# Designing a nanobody against a SnoaL-like protein

The target is a bacterial SnoaL-like domain-containing protein.

Target sequence: MQTAKTPAQLASFVSPQMVKEKRRDDWLALFAEDGVVQDPVGPSPFDPSGQGHRGKAAIAGFYDNIISKGGDFDFTIHASYPCGDECANVWVGRTTGPDGTVNETPMVTIYKVDSAGKILSLRAFWDFSRLLERMGN

Starting nanobody, numbered sequentially rather than by an antibody scheme: EVQLVESGGGVVQPGGSLRLSCVASRIDYILYITAWYRQTPGNQRDWLATIVLVGGTKYADSVKGRFTVSRDNAKNTVYLQMNSLRPEDTALYYCRDVLFGYWGQGTLVTVSS

Modelled complex:
């Protein structure tokens, strides 16, 4: 993992690392009290309204219902672009379930942080329909 | 640890109907993407149908028009309604959490004349 150049980039590197290490409370502590997670951005089965998981209670719900259930998590950051209080990463998330099913999800994430370096916004752009491609297998 | 539990299997005559149910062993576990499969001895598991929590369904051609997958959100339960059953539908029926890769232990359906 590269050395981060800004607080936003640091948050963007630490966030998936806390997920990989299954460190729930440390991951939640990265967020501002009024933070928001959109993962994926827009309406989806994870967020039917598309309004995002707003506030620490909703973000904790997202962790407990989705992230914690995904099995072993690993990731690779292909490119990282810090810009002021935001950072955009091009990366792939990789989960391995108990039946050996591997899901790779290429995505772009955009982190925005406050002056204390807490995450105000995490927006993950990825194609939910790729998970559905396993429906006929 | 999460386990999926199928129920509703049994013995039925050709032309009959059964409804299978799938629930998670933990009350706080949400079934986002659930699929039904069946298996006969010595064969691979065959995909039958998939349902997404908010959205669509998809069916294998072999069961389209006879089987319907549905869910009850209040009960967090996924169903497979099987109509016009045939002897070749005899199998062990599994539900699977497609998103996280969990399988149930299966429920036996026997269609005998």
């Amino acid at each position: 993992m590269q050395t981060a150049k800004t607080p936003a980039q640091l948050a963007s590197f630490v966030s998936p690392q806390m997920v990989k290490e299954k460190r729930r409370d440390d991951w939640l502590a990265l967020f501002a009290e009024d933070g928001v997670v959109q993962d994926p951005v827009g309406p989806s089965p994870f967020d039917p309204s598309g309004q995002g998981h707003r506030g620490k209670a909703a973000i904790a719900g997202f962790y407990d219902n989705i992230i914690s259930k995904g099995g072993d998590f690993d990731f690779t950051i292909h490119a990282s672009y810090p810009c002021g209080d935001e950072c955009a990463n091009v990366w792939v998330g990789r989960t391995t379930g108990p039946d050996g099913t591997v899901n790779e999800t290429p995505m772009v994430t955009i982190y925005k942080v406050d002056s204390a370096g807490k995450i105000l916004s995490l927006r993950a752009f990825w194609d939910f329909s790729r998970l559905l491609e396993r429906m006929g297998n | 640890e999460v386990q999926l539990v199928e129920s509703g299997g049994g013995v039925v005559q050709p032309g009959g109907s059964l409804r299978l149910s799938c629930v998670a062993s933990r009350i706080d576990y949400i079934l986002y993407i659930t699929a039904w499969y069946r298996q006969t001895p010595g064969n691979q598991r065959d995909w039958l149908a998939t349902i997404v929590l908010v959205g669509g369904t998809k069916y294998a051609d072999s069961v389209k028009g006879r089987f319907t997958v549905s869910r009850d959100n209040a009960k967090n339960t996924v169903y497979l309604q099987m109509n016009s059953l045939r002897p070749e539908d005899t199998a062990l029926y599994y539900c699977r959490d497609v998103l996280f890769g969990y399988w149930g232990q299966g429920t036996l359906v026997t269609v005998s004349s």

Every structure and every change in binding described here is a prediction, not a measurement.

## CDR2 and the target's Pro45

The first variant, Leu53Asn in CDR2, is expected to enhance affinity. The starting nanobody has no reliable pose, whereas this one settles with Asn53 against the target's Pro45, hydrogen-bonded to its backbone. An amide can donate that bond and leucine's side chain cannot, which may help anchor the loop. This becomes the running best.

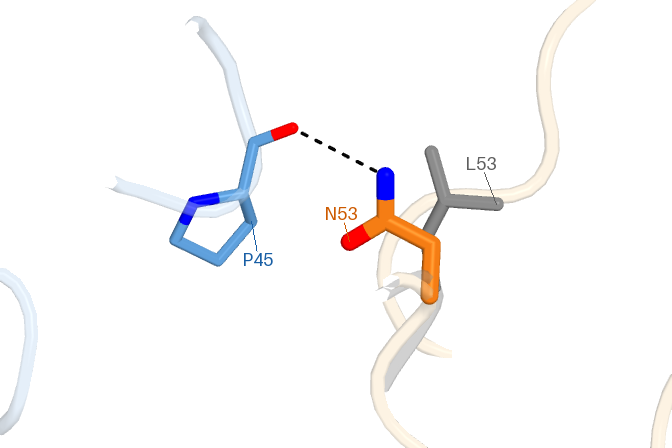
Leu53Asn beside target Pro45, with the old side chain in gray, the new one in orange and target residues in blue. Throughout, dashed lines are the polar contacts of just the one model drawn; the text counts only contacts that most of the models share.

## CDR1 and CDR3 around the target's Ile66 and Lys69

Phe100Met in CDR3 brings a large predicted loss. Phe100 lies against the target's Ile66, Lys69 and Gly70, and with methionine the model no longer finds a convincing pose. Both side chains are hydrophobic, so the flat, rigid ring probably matters as well.

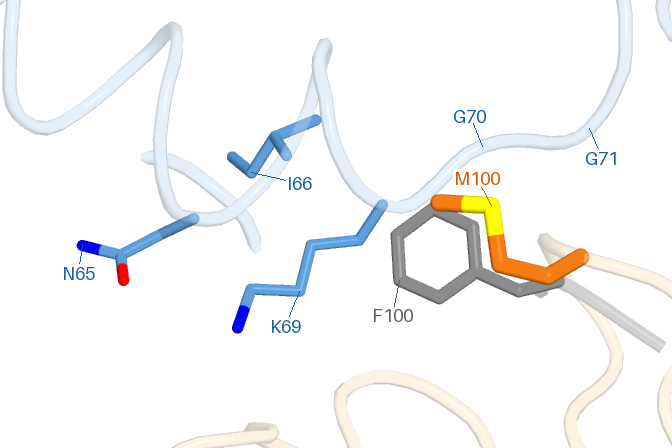
Phe100Met with target Asn65, Ile66, Lys69, Gly70 and Gly71.

Tyr29Phe in CDR1 leaves predicted binding about the same. Either ring rests on the target's Lys69, whose long hydrocarbon stem suits an aromatic neighbor. The hydroxyl appears dispensable, but the running best keeps Tyr29.

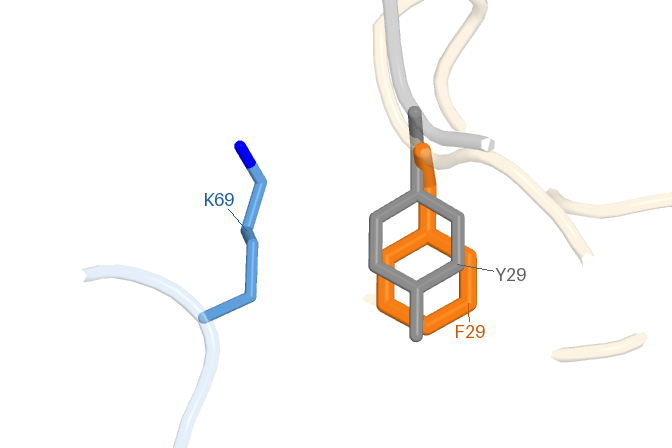
Tyr29Phe next to target Lys69.

Combining Tyr32Val in CDR1 with Gly101Tyr and Tyr102Asp in CDR3 makes the nanobody much less likely to bind, by the model. Beforehand, Tyr32 meets the target's Phe46 and Ile66, Gly101 grazes its Pro98 and Asp99, and Tyr102 leans on that same proline. Afterward there is no dependable pose. Removing two contacting rings and replacing a flexible glycine could each hurt, and this variant cannot separate them.

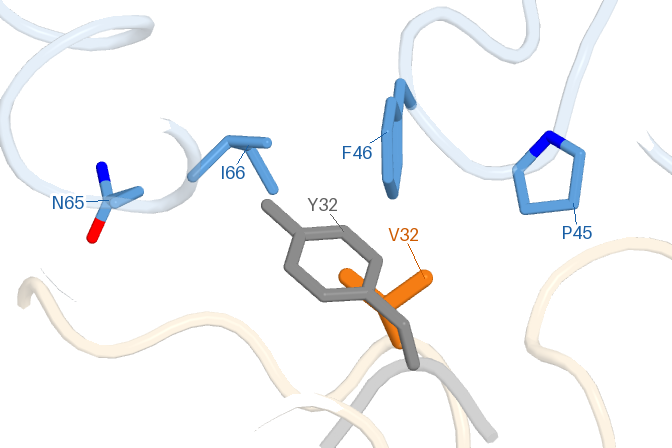
Tyr32Val with target Pro45, Phe46, Asn65 and Ile66.

## The target's Pro45 loop and Met135 helix

Val54Ile in CDR2, together with Val98Ile and Leu99Val in CDR3, gives a predicted gain. Ile54 keeps valine's contacts with target Pro45 and Pro48 and adds Ser44. Where Val98 only brushed the target's Arg134, Ile98 reaches its hydrophobic Leu131 and Met135. Val99 stays on target Phe46 and adds a hydrogen bond from its own backbone to Arg134.

Elsewhere, the binder's Asp28 backbone bonds to target Lys69. The binder's Arg96 trades a salt bridge with target Asp99 for a hydrogen bond to the Arg134 backbone, and its Trp47 leaves target Gly136. A closer overall fit may explain the gain, though no single edit can claim it. All three enter the running best.

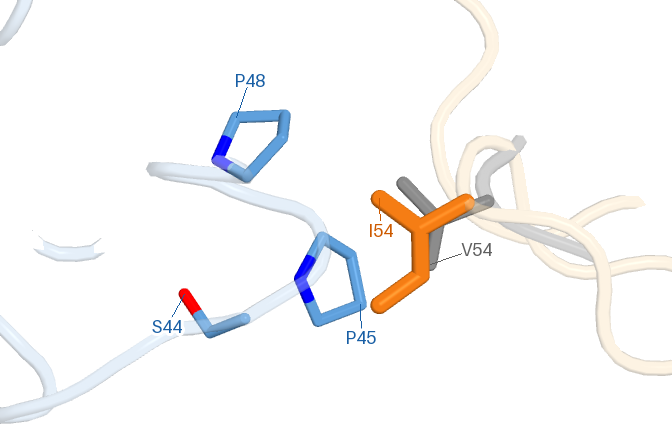
Val54Ile with target Ser44, Pro45 and Pro48.

Lys58Leu in CDR2 is strongly disfavored by the calculation. Lys58 has no steady partner, while leucine meets the target's Pro45 and the whole pose shifts. The binder's Tyr32, Ile33 and Trp47 pick up target Lys69, Phe46 and Leu132, respectively, but Asp28 and Tyr29 let go of Lys69, and Ile30 leaves target Asn65. The new hydrophobic contact seems to come at the expense of CDR1's placement.

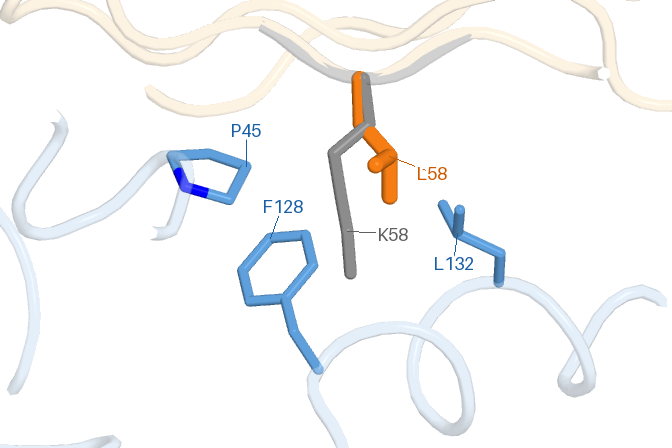
Lys58Leu with target Pro45, Phe128 and Leu132, the old binder laid onto the new pose.

With Val99Ile in CDR3, predicted affinity is essentially unchanged. The longer side chain keeps target Phe46 and reaches Phe128, but both this position and the binder's Arg96 lose their hydrogen bonds to target Arg134. Extra packing may offset the lost bonds. Val99 stays.

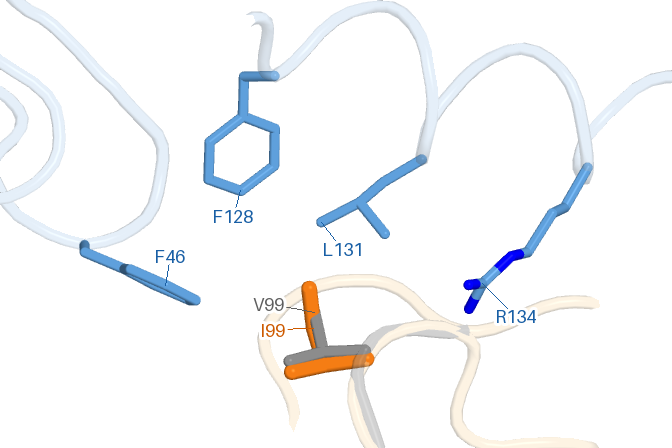
Val99Ile among target Phe46, Phe128, Leu131 and Arg134.

## Charge near the target's Lys69

Tyr29Glu in CDR1 is expected to reduce affinity. Glutamate still lies along the target's Lys69 and adds a salt bridge to it. The binder's Tyr102 also bonds to the Lys69 backbone, while its Arg96 and Trp103 engage target Asp99. These added contacts do not explain a loss. Since tyrosine and phenylalanine both do better, a ring may be worth more here than a charge pair that must compete with water.

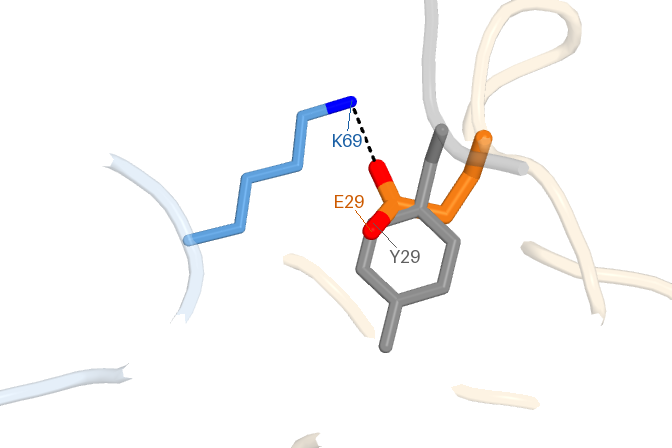
Tyr29Glu beside target Lys69.

## CDR2 and CDR3 along the loop and helix

Pairing Ile54Ala in CDR2 with Arg96Leu in CDR3 produces a large predicted loss. Alanine gives up isoleucine's contacts with target Ser44, Pro45 and Pro48, presumably because it is too short. Leu96 touches target Met135 but cannot make arginine's hydrogen bond to the Arg134 backbone. The binder's Thr50 also leaves Met135, and Asp28 loses its backbone bond to target Lys69. Either edit, or both, could be responsible.

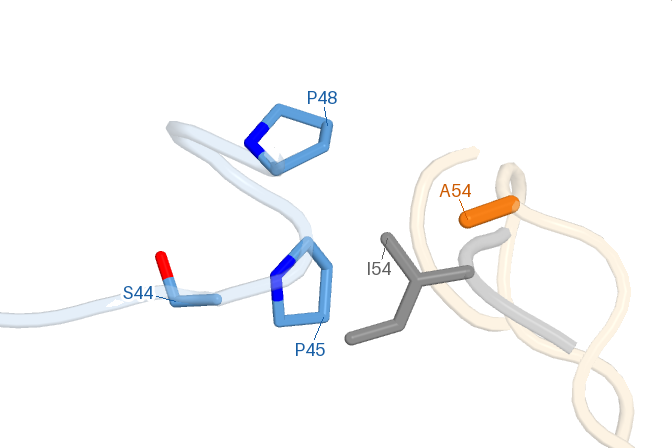
Ile54Ala with target Ser44, Pro45 and Pro48.

Reverting CDR3 with Ile98Val makes little difference to predicted binding. Valine keeps target Met135 but misses Leu131, and the binder's Arg96 and Val99 lose their hydrogen bonds to target Arg134. This suggests that neither the extra carbon nor those bonds are essential, and that Val98Ile was not the main source of the earlier gain. The running best retains Ile98.

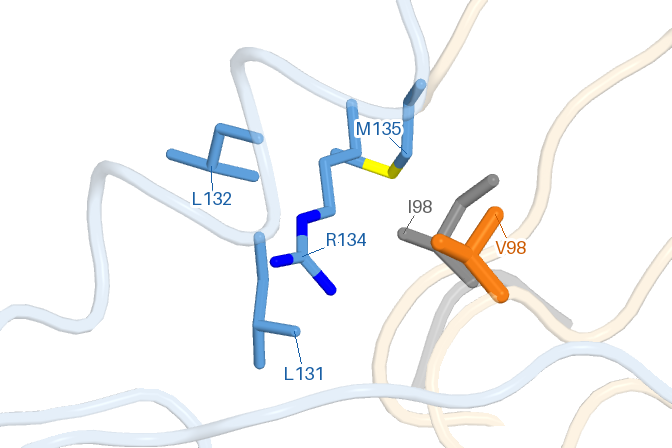
Ile98Val with target Leu131, Leu132, Arg134 and Met135.

Another reversion, Asn53Leu in CDR2, is less likely to bind, by the model. Leucine still touches the target's Pro45 but makes no hydrogen bond to its backbone. In CDR1, Asp28 loses its backbone bond to target Lys69 and Ile30 slips off target Asn65. Asparagine has now outperformed leucine in two backgrounds, supporting the idea that its hydrogen bond helps position the nanobody.

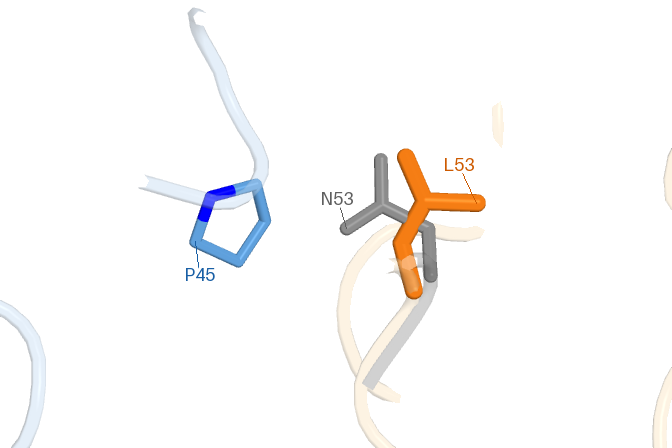
Asn53Leu beside target Pro45.

Val52Leu and Ile54Thr, both in CDR2, are together favored by the calculation. Position 52 gives up target Pro45 for a light touch on Leu132. Thr54 keeps target Pro48 but releases Ser44 and Pro45. These sparser contacts do not account for the gain. Threonine may suit a partly exposed site because it is branched like isoleucine yet more polar, but neither edit is tested alone. The pair joins the running best.

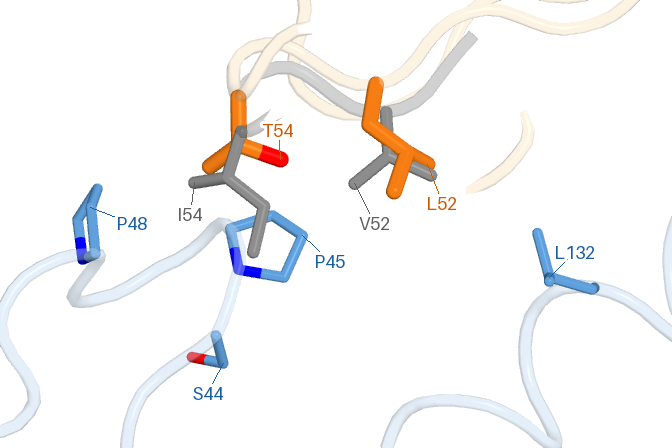
Ile54Thr and Val52Leu with target Ser44, Pro45, Pro48 and Leu132.

## CDR3 at the target's Ile66

Phe100Tyr in CDR3 is a predicted loss. The ring keeps target Lys69 and Gly70, but its packing against Ile66 gives way to a hydrogen bond with that residue's backbone. Accommodating the hydroxyl may pull the ring off its hydrophobic seat. Taken with the methionine variant, this suggests the site prefers an aromatic side chain with no polar tip.

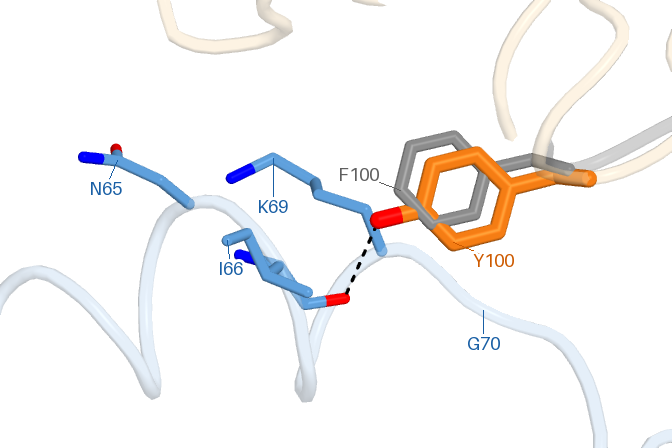
Phe100Tyr with target Asn65, Ile66, Lys69 and Gly70.

## The target's helix from Phe128 onward

Ile33Val and Thr34Met in CDR1 are neutral in the calculation. Val33 keeps target Phe128 and Leu132 and exchanges Leu131 for Pro45, while neither residue at position 34 has a steady partner. The binder's Ile98 picks up Leu131 and its Leu52 picks up Pro45. However, its Arg26 approaches the like-charged target Lys69, and Asp28 loses its backbone bond there. These small changes may cancel, and neither edit is kept.

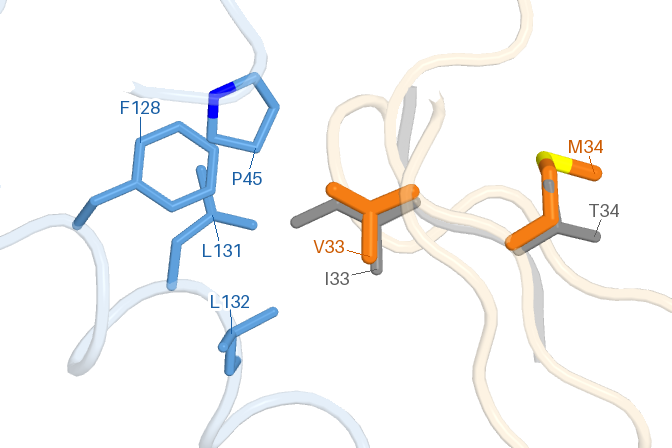
Ile33Val and Thr34Met with target Pro45, Phe128, Leu131 and Leu132.

Leu52Tyr in CDR2 is expected to reduce affinity sharply. Tyrosine makes fuller contact with the target's Leu132 than leucine does, and the binder's Ile33 gains target Pro45. The contacts offer no clear reason for the loss, though a bulky ring with a polar tip may fit poorly where valine and leucine are accepted.

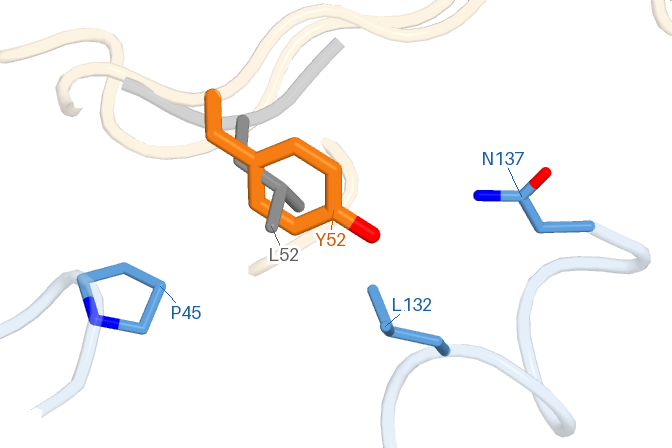
Leu52Tyr with target Pro45, Leu132 and Asn137.

Thr50Glu in CDR2 with Arg96Phe in CDR3 is also a large predicted loss. Position 50 swaps contact with target Met135 for a hydrogen bond to Asn137. Arg96 had rested against Asn137 and bonded to the backbones of both that residue and target Arg134, whereas Phe96 lies on Met135.

The binder's Trp47 and Ile98 lose Met135 as its Trp103 gains it, and its Ile33 and Leu52 pick up target Pro45. A new charge beside a hydrophobic patch and the loss of arginine's hydrogen bonds are both plausible causes. The running best is unchanged.

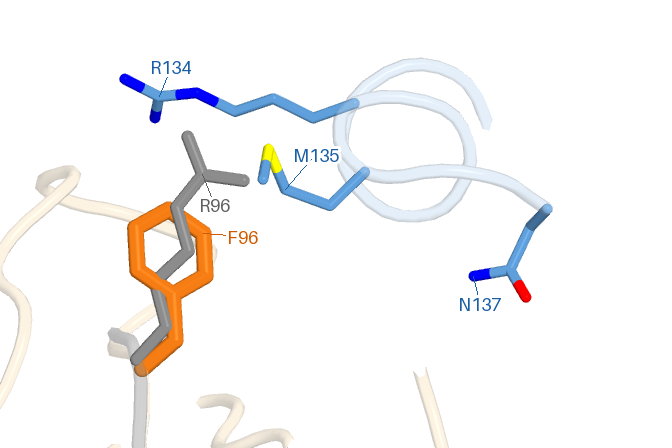
Arg96Phe with target Arg134, Met135 and Asn137.

## The complete interface

The best design overall carries Val52Leu, Leu53Asn, Val54Thr, Val98Ile and Leu99Val. It is far more likely to bind than the starting nanobody, by the model, although confidence in its interface is only moderate.

Final sequence: EVQLVESGGGVVQPGGSLRLSCVASRIDYILYITAWYRQTPGNQRDWLATILNTGGTKYADSVKGRFTVSRDNAKNTVYLQMNSLRPEDTALYYCRDIVFGYWGQGTLVTVSS

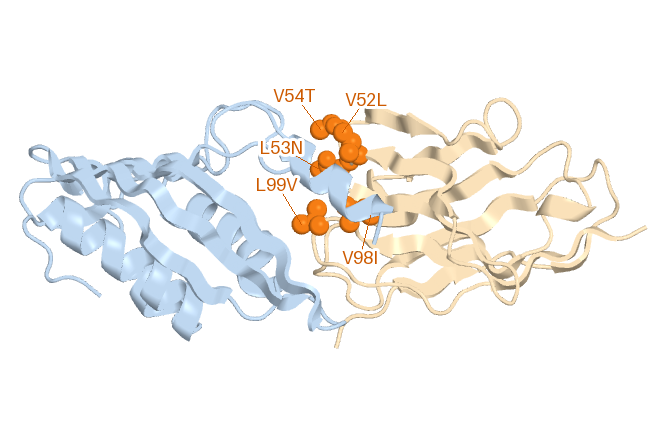
The final complex, with the target in pale blue, the binder in pale orange and side chains that differ from the start as orange spheres.

## What this target wants from a binder

Around the target's Ile66 and Lys69, the predictions favor aromatic rings: phenylalanine at binder position 100, and tyrosine or phenylalanine at 29. Binder Tyr32 also bridges target Pro45, Phe46 and Ile66, and Tyr102 covers target Pro98, although neither is tested alone.

At the target's Pro45 loop, they favor Asn53 as a hydrogen-bond donor to the backbone, flanked by the Leu52 and Thr54 pair. Along the target's Phe46 and its Phe128 to Met135 helix, either valine or isoleucine appears acceptable at binder positions 33, 98 and 99. The binder's Thr50 and framework Tyr37 and Trp47 also gather around Met135. Arg96, which bonds to the target backbone at the helix end, looks worth keeping, though both of its hydrophobic replacements come with a second edit.

The predictions disfavor methionine or tyrosine at binder position 100, glutamate at 29, tyrosine at 52, and leucine at 53 or 58. Several of these add a contact and still fare worse, so a new salt bridge, hydrogen bond or hydrophobic contact is best judged by what it does to the whole interface.